Scientist: The surface to be covered is a mostly helical patch of a bacterial PIN domain-containing protein, where hydrophobic side chains lie among charged and polar ones.

The target sequence is: MTSNKKVFLDINIILDFLEQSRQRHEKTVELIEYLTINNYEICISEDMLTTIYYISKQKTTVLKFLKTIISQWTIFNLGEQVLNCAILAALENDQDLEDLLQCFCAKKNGCSAIITHDKSFYDCGINIFTASEFLQRMKI

The starting minibinder, 89 residues long, is: GESAEETIERLLRKFGFTEDEIQEVFDFLEAAEEQGAGGNPDLALDLIDKADSPKVKMLLLLLVYKFGFEEITINEMAKALIEIDRNNQ

Predicted starting complex, target first:
Amino acid sequence: MTSNKKVFLDINIILDFLEQSRQRHEKTVELIEYLTINNYEICISEDMLTTIYYISKQKTTVLKFLKTIISQWTIFNLGEQVLNCAILAALENDQDLEDLLQCFCAKKNGCSAIITHDKSFYDCGINIFTASEFLQRMKI
Amino acid sequence: GESAEETIERLLRKFGFTEDEIQEVFDFLEAAEEQGAGGNPDLALDLIDKADSPKVKMLLLLLVYKFGFEEITINEMAKALIEIDRNNQ
């Protein structure tokens, strides 16, 4: 496996990182530590920024977080091709449009993995791992 | 034994941080203590923004979220780096 080090994070992984009270916070911090120390390219899509802001209770704090990561993480634009693929797939099945956008965005941009805990996450041909599964498979 | 400062230096060098980057980490810790950034997420994030190195910014961001913005001290940093080192083998 020639793995590039582009790893796409589902929105709930970001929320798990941001909120200490979430059940998966500690494991998610461990994941992001691993990705950072081992020089992975952490990837998200542009639409996620507004969703993260909308969900967050501490609006100023989350904006400062976003300011820090926007120059450190890779933020993909969606683009017409991803939008079309996601909409067509949503019309054909009962899959969440946001999951489809993330999956097709990760595929178009050559990500080697998507990290999510959603067991029904759409399969667009990218390896899907939970935080724990990724850590177990990639740590030696 | 090894002081907390010595532990931080050793582990950051092991993780590939340069001497300038290590100094940025100590500058952050000094500012955080002096200005009382523990329990103050906005101040902690402002102090992280002052670093020049992308690697330093990401490490510090990780650590403040790991601690829930509580104690931001040299001793807590050393403990966190030991844990990161253990987890990365």
């Amino acid at each position: 496996m020639t793995s590039n080090k582009k790893v796409f994070l589902d929105i709930n992984i970001i929320l798990d990182f941001l909120e200490q009270s979430r059940q998966r916070h500690e494991k998610t911090v461990e994941l992001i530590e691993y990705l950072t120390i081992n020089n992975y390219e952490i990837c998200i899509s542009e639409d996620m920024l507004t969703t993260i802001y909308y969900i967050s209770k501490q609006k100023t704090t989350v904006l400062k977080f976003l300011k820090t990561i926007i120059s450190q993480w890779t933020i993909f634009n969606l683009g017409e091709q991803v939008l079309n693929c996601a909409i067509l797939a949503a019309l054909e099945n009962d899959q969440d449009l946001e999951d489809l956008l993330q999956c097709f965005c990760a595929k178009k941009n050559g990500c080697s993995a998507i990290i999510t805990h959603d067991k029904s996450f759409y399969d667009c041909g990218i390896n899907i791992f939970t935080a724990s599964e990724f850590l177990q498979r990639m740590k030696i | 034994g090894e002081s907390a400062e010595e532990t931080i230096e050793r582990l950051l060098r092991k993780f590939g941080f340069t001497e300038d980057e290590i100094q940025e980490v100590f500058d952050f810790l000094e500012a955080a203590e002096e200005q009382g950034a523990g329990g103050n997420p906005d101040l902690a994030l402002d102090l992280i923004d002052k670093a020049d190195s992308p690697k330093v910014k990401m490490l510090l961001l990780l650590l403040v979220y790991k601690f829930g913005f509580e104690e931001i001290t040299i001793n807590e940093m050393a403990k966190a780096l030991i844990e990161i080192d253990r987890n990365n083998q």

Colleague: Every structure and every effect on binding we discuss is predicted by computation, not measured.

Scientist: What does the replacement D42N do in the binder's third helix?

Colleague: The candidate is predicted to bind about as well as the start, which remains the incumbent, our best design so far. Asparagine, like aspartate, hydrogen-bonds to target T61 and rests against target K64, so the charge seems dispensable.

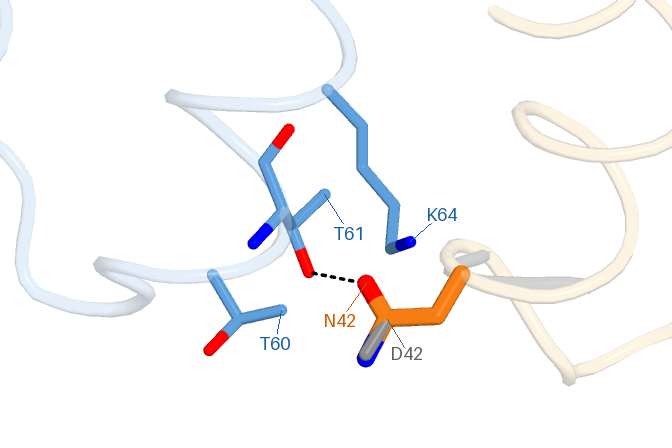
D42N beside target T60, T61 and K64, with the old side chain gray, the new one orange and target residues blue. Only one of the repeated predictions is pictured each time, with dashes for its possible hydrogen bonds; the description keeps to bonds found in a majority of the models.

Scientist: And K66H, in the fourth helix?

Colleague: The calculation disfavors it. Both side chains touch target V29, but lysine's salt bridge to target E33 becomes a hydrogen bond. Histidine, usually neutral, is probably a poorer partner for that carboxylate.

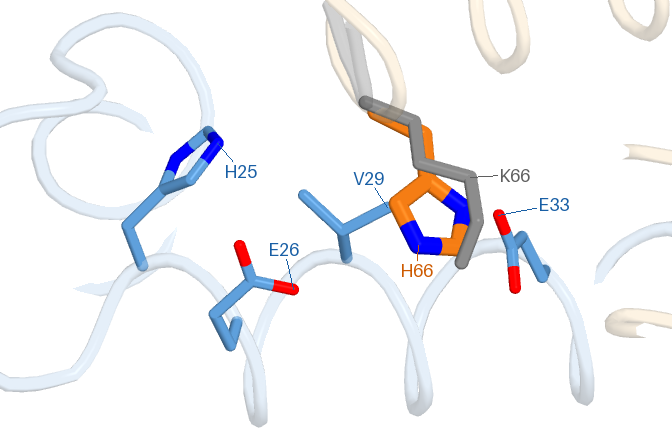
K66H with target H25, E26, V29 and E33.

Scientist: How does L45A fare in the third helix?

Colleague: It is far less likely to bind, by the model. Leucine lies against target T61 and K64, and alanine presumably cannot fill that space. This candidate has no reliable placement on the target, so its contacts are unknown.

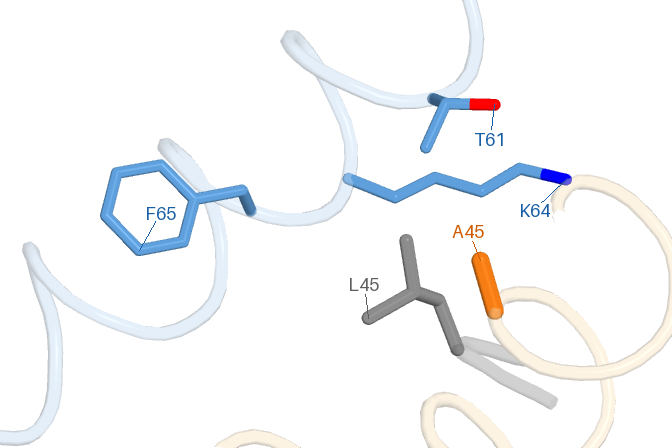
L45A with target T61, K64 and F65.

Scientist: What about L61F, in the fourth helix?

Colleague: It is predicted to bind far worse. Phenylalanine keeps leucine's contacts with target F65 and T68 and adds target F17. Among other shifts, however, binder Y65 loses touch with target F65, suggesting that the larger ring disturbs neighboring packing.

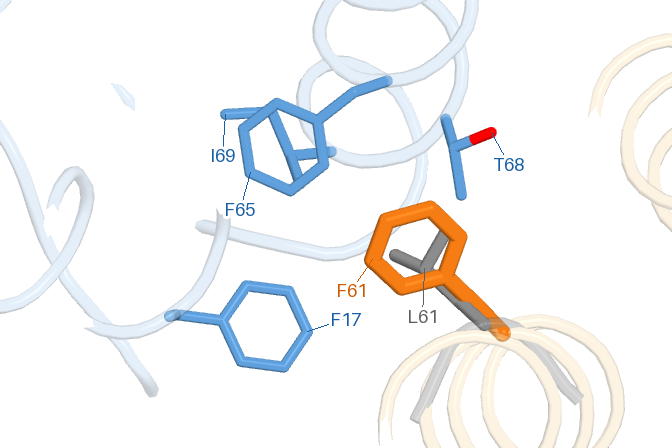
L61F with target F17, F65, T68 and I69.

Scientist: What happens with K66F?

Colleague: That candidate is far inferior by the score. The ring still meets target V29 but offers target E33 no polar partner. From salt bridge to hydrogen bond to neither, the predictions worsen, which suggests that pairing with this glutamate matters.

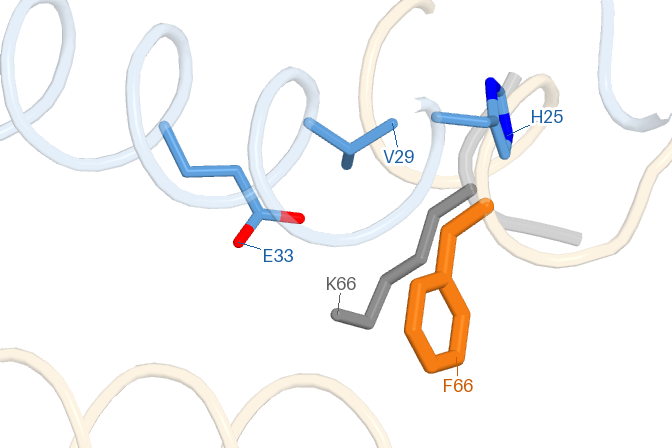
K66F with target H25, V29 and E33.

Scientist: And next door, Y65R?

Colleague: The calculation strongly disfavors it. Tyrosine nestles against target F17, L18 and F65, with a backbone hydrogen bond to target H25. Arginine retains target F17 and H25 and reaches target Q20, but gives up L18 and F65. A flexible, charged side chain probably covers this hydrophobic cluster poorly.

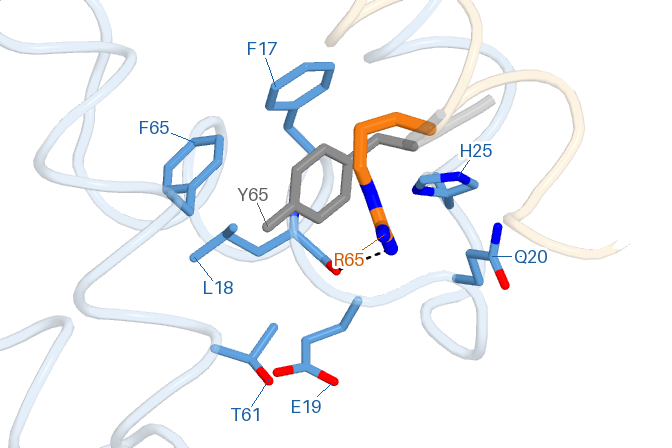
Y65R with target residues including F17, L18, Q20, H25 and F65.

Scientist: What comes of P41A, in the third helix?

Colleague: Binding is predicted to be worse. Proline and alanine both only graze target T61. Elsewhere, binder F15 loses contact with target I37, but the local contacts offer no clear explanation.

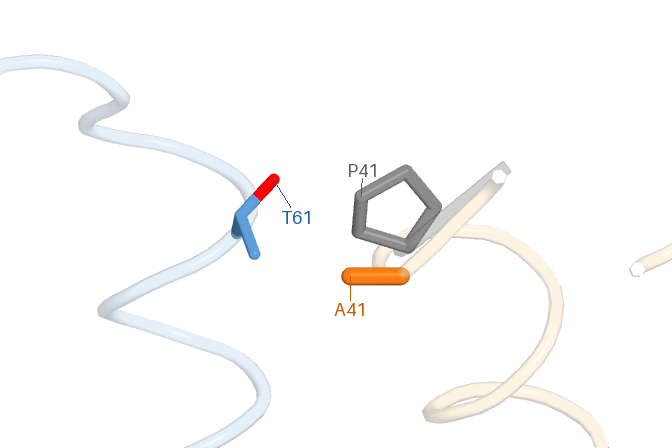
P41A with target T61.

Scientist: How does L45W compare with the incumbent?

Colleague: It is inferior by the score. Tryptophan touches target K64 and F65 instead of T61 and K64. Binder D42 trades its hydrogen bond to target T61 for a salt bridge to K64, and both it and binder D46 lose their packing against that lysine. The bulky ring may crowd these neighbors.

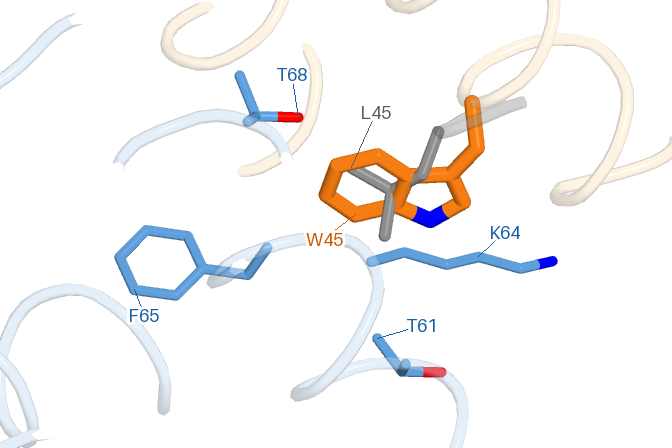
L45W with target T61, K64, F65 and T68.

Scientist: What about F67K, in the binder's fourth helix?

Colleague: It is predicted to bind better and becomes the incumbent. Either side chain merely brushes target Q20, so the contacts do not explain the gain. Lysine may simply suit a position facing water better than phenylalanine does.

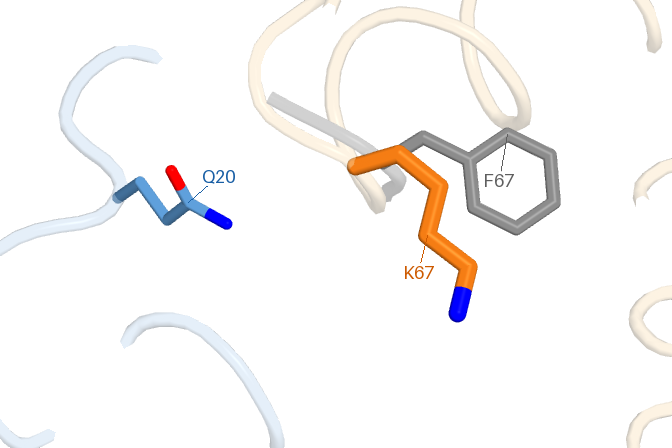
F67K with target Q20.

Scientist: With F67K carried forward, what does E71P do?

Colleague: The score is essentially level, so the incumbent stays. Neither residue makes lasting contact with the target from this binder loop, which may be why even rigid proline is tolerated.

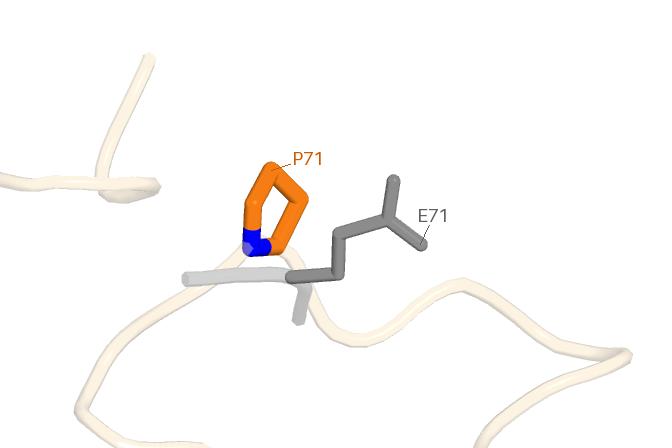
E71P, with no target residue near enough to draw.

Scientist: And L61Y?

Colleague: By the model, it is far less likely to bind. Like phenylalanine, tyrosine adds target F17 to leucine's partners, target F65 and T68. Other contacts rearrange, with binder D42 and L45 both losing target T61. The two aromatic replacements together suggest a site shaped for leucine's smaller, branched side chain.

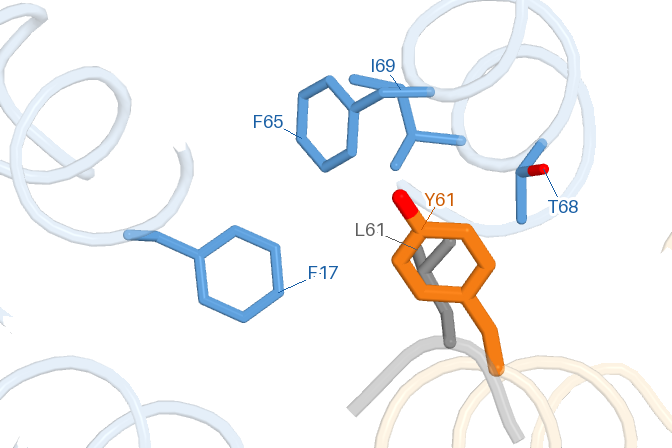
L61Y with target F17, F65, T68 and I69.

Scientist: What does L62A do, one residue along?

Colleague: The calculation favors it, and it joins F67K in the incumbent. Leucine presses against target F17, I32, E33 and T36, whereas alanine only skims target F17, V29, I32 and E33. Meanwhile, binder F17 gains contact with target I37, and binder K55 with target T36 and I37. Removing bulk may let the surrounding surfaces settle together.

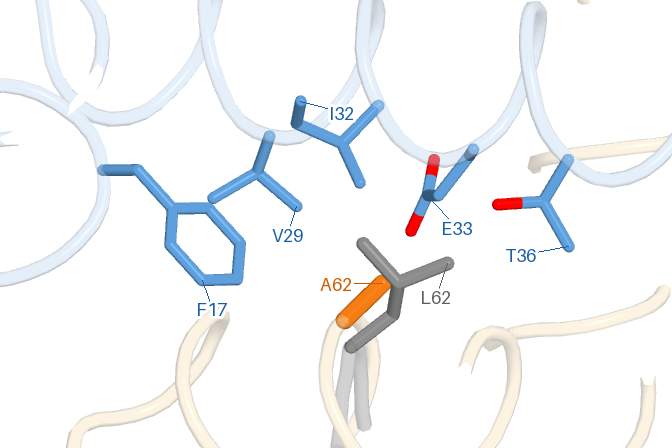
L62A with target F17, V29, I32, E33 and T36.

Scientist: On that L62A/F67K background, how does P54G fare?

Colleague: Predicted binding hardly changes, and the incumbent stands. Proline, in the fourth helix, leans on target Q72, which glycine scarcely reaches. That contact may matter little, or a backbone hydrogen bond gained between binder N87 and target K139 may compensate.

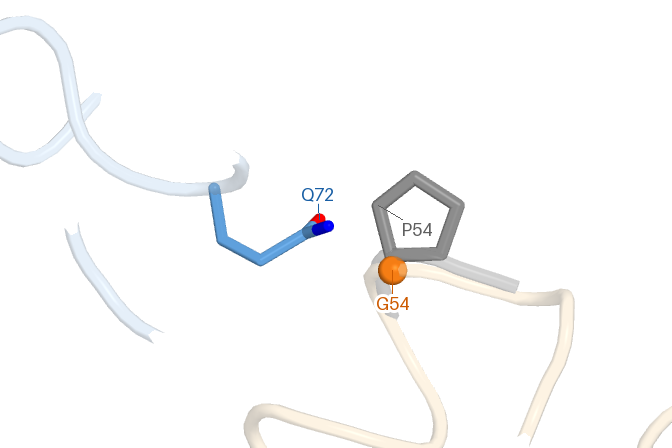
P54G with target Q72.

Scientist: And D49N, in the third helix?

Colleague: The calculation neither favors nor disfavors it, so aspartate stays. Its salt bridge to target K67 gives way to a hydrogen bond and packing with target T68, apparently an even exchange.

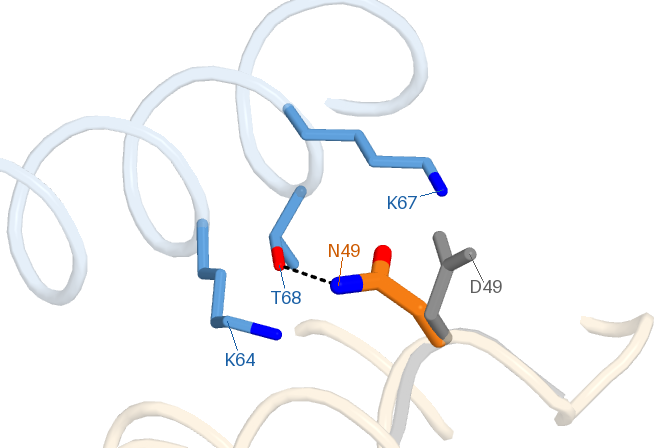
D49N with target K64, K67 and T68.

Scientist: What happens with L45I?

Colleague: It is about as likely to bind as the incumbent, by the model, and is not kept. Isoleucine holds target K64 but loses T61, while binder D49 gains a hydrogen bond to target T68. Considering alanine and tryptophan too, medium hydrophobic bulk seems more important here than touching target T61.

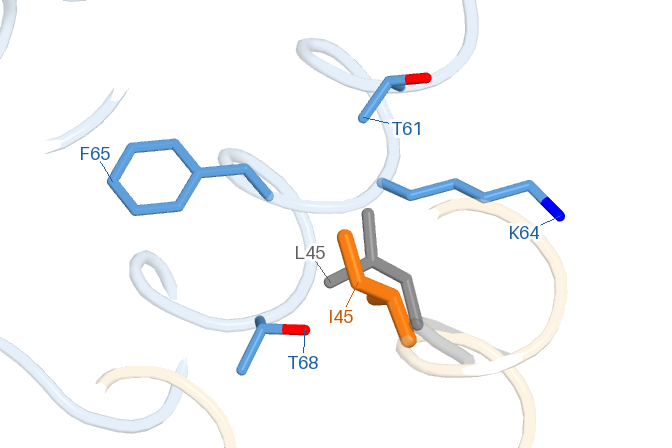
L45I with target T61, K64, F65 and T68.

Scientist: How about D49E?

Colleague: It roughly ties by the score, leaving the incumbent unchanged. Glutamate keeps the charge, yet it too swaps the salt bridge with target K67 for hydrogen bonding and packing with target T68. That bridge therefore looks replaceable.

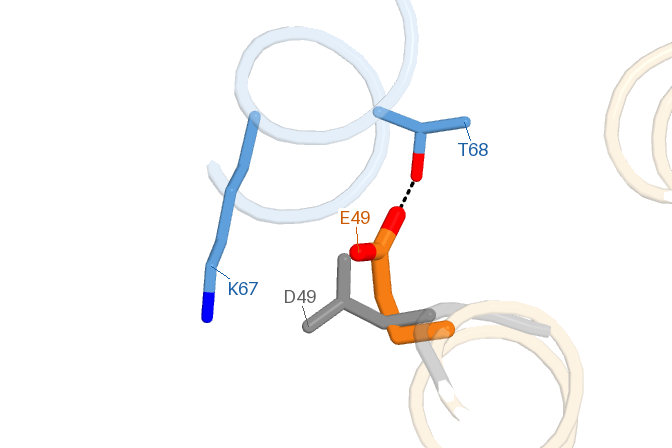
D49E with target K67 and T68.

Scientist: Which design is best overall?

Colleague: L62A/F67K, which is predicted to bind far better than the start and has a confidently modelled interface.

Its sequence is: GESAEETIERLLRKFGFTEDEIQEVFDFLEAAEEQGAGGNPDLALDLIDKADSPKVKMLLLALVYKKGFEEITINEMAKALIEIDRNNQ

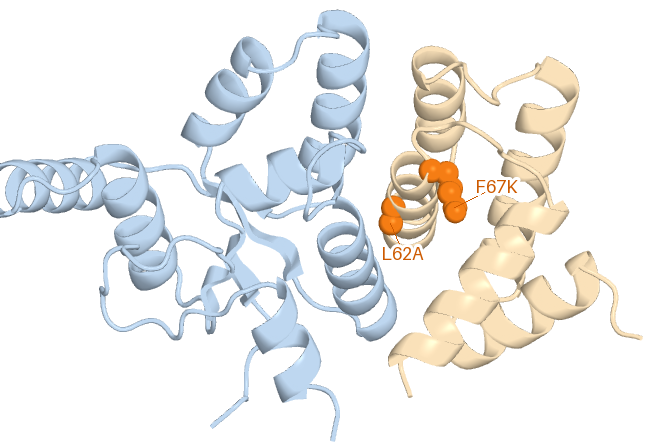
The final complex, target pale blue and binder pale orange, with the side chains changed by L62A/F67K as orange spheres.

Scientist: So what does this target want from a binder?

Colleague: The predictions favor an interface carried mainly by the binder's third and fourth helices. Binder Y65 lays an aromatic ring over target F17, L18 and F65, while binder L61 fits a branched aliphatic chain against target F17, F65 and T68. Binder position 45 suits leucine or isoleucine beside target K64, and binder K66 supplies a positive charge for target E33.

They also prefer alanine to leucine at binder position 62 and lysine to phenylalanine at 67, and they tolerate the conservative polar replacements at 42 and 49. In the binder, they argue against aromatic rings at 61, very small or very large side chains at 45, arginine at 65, loss of the charge at 66 and, for unclear reasons, alanine at 41.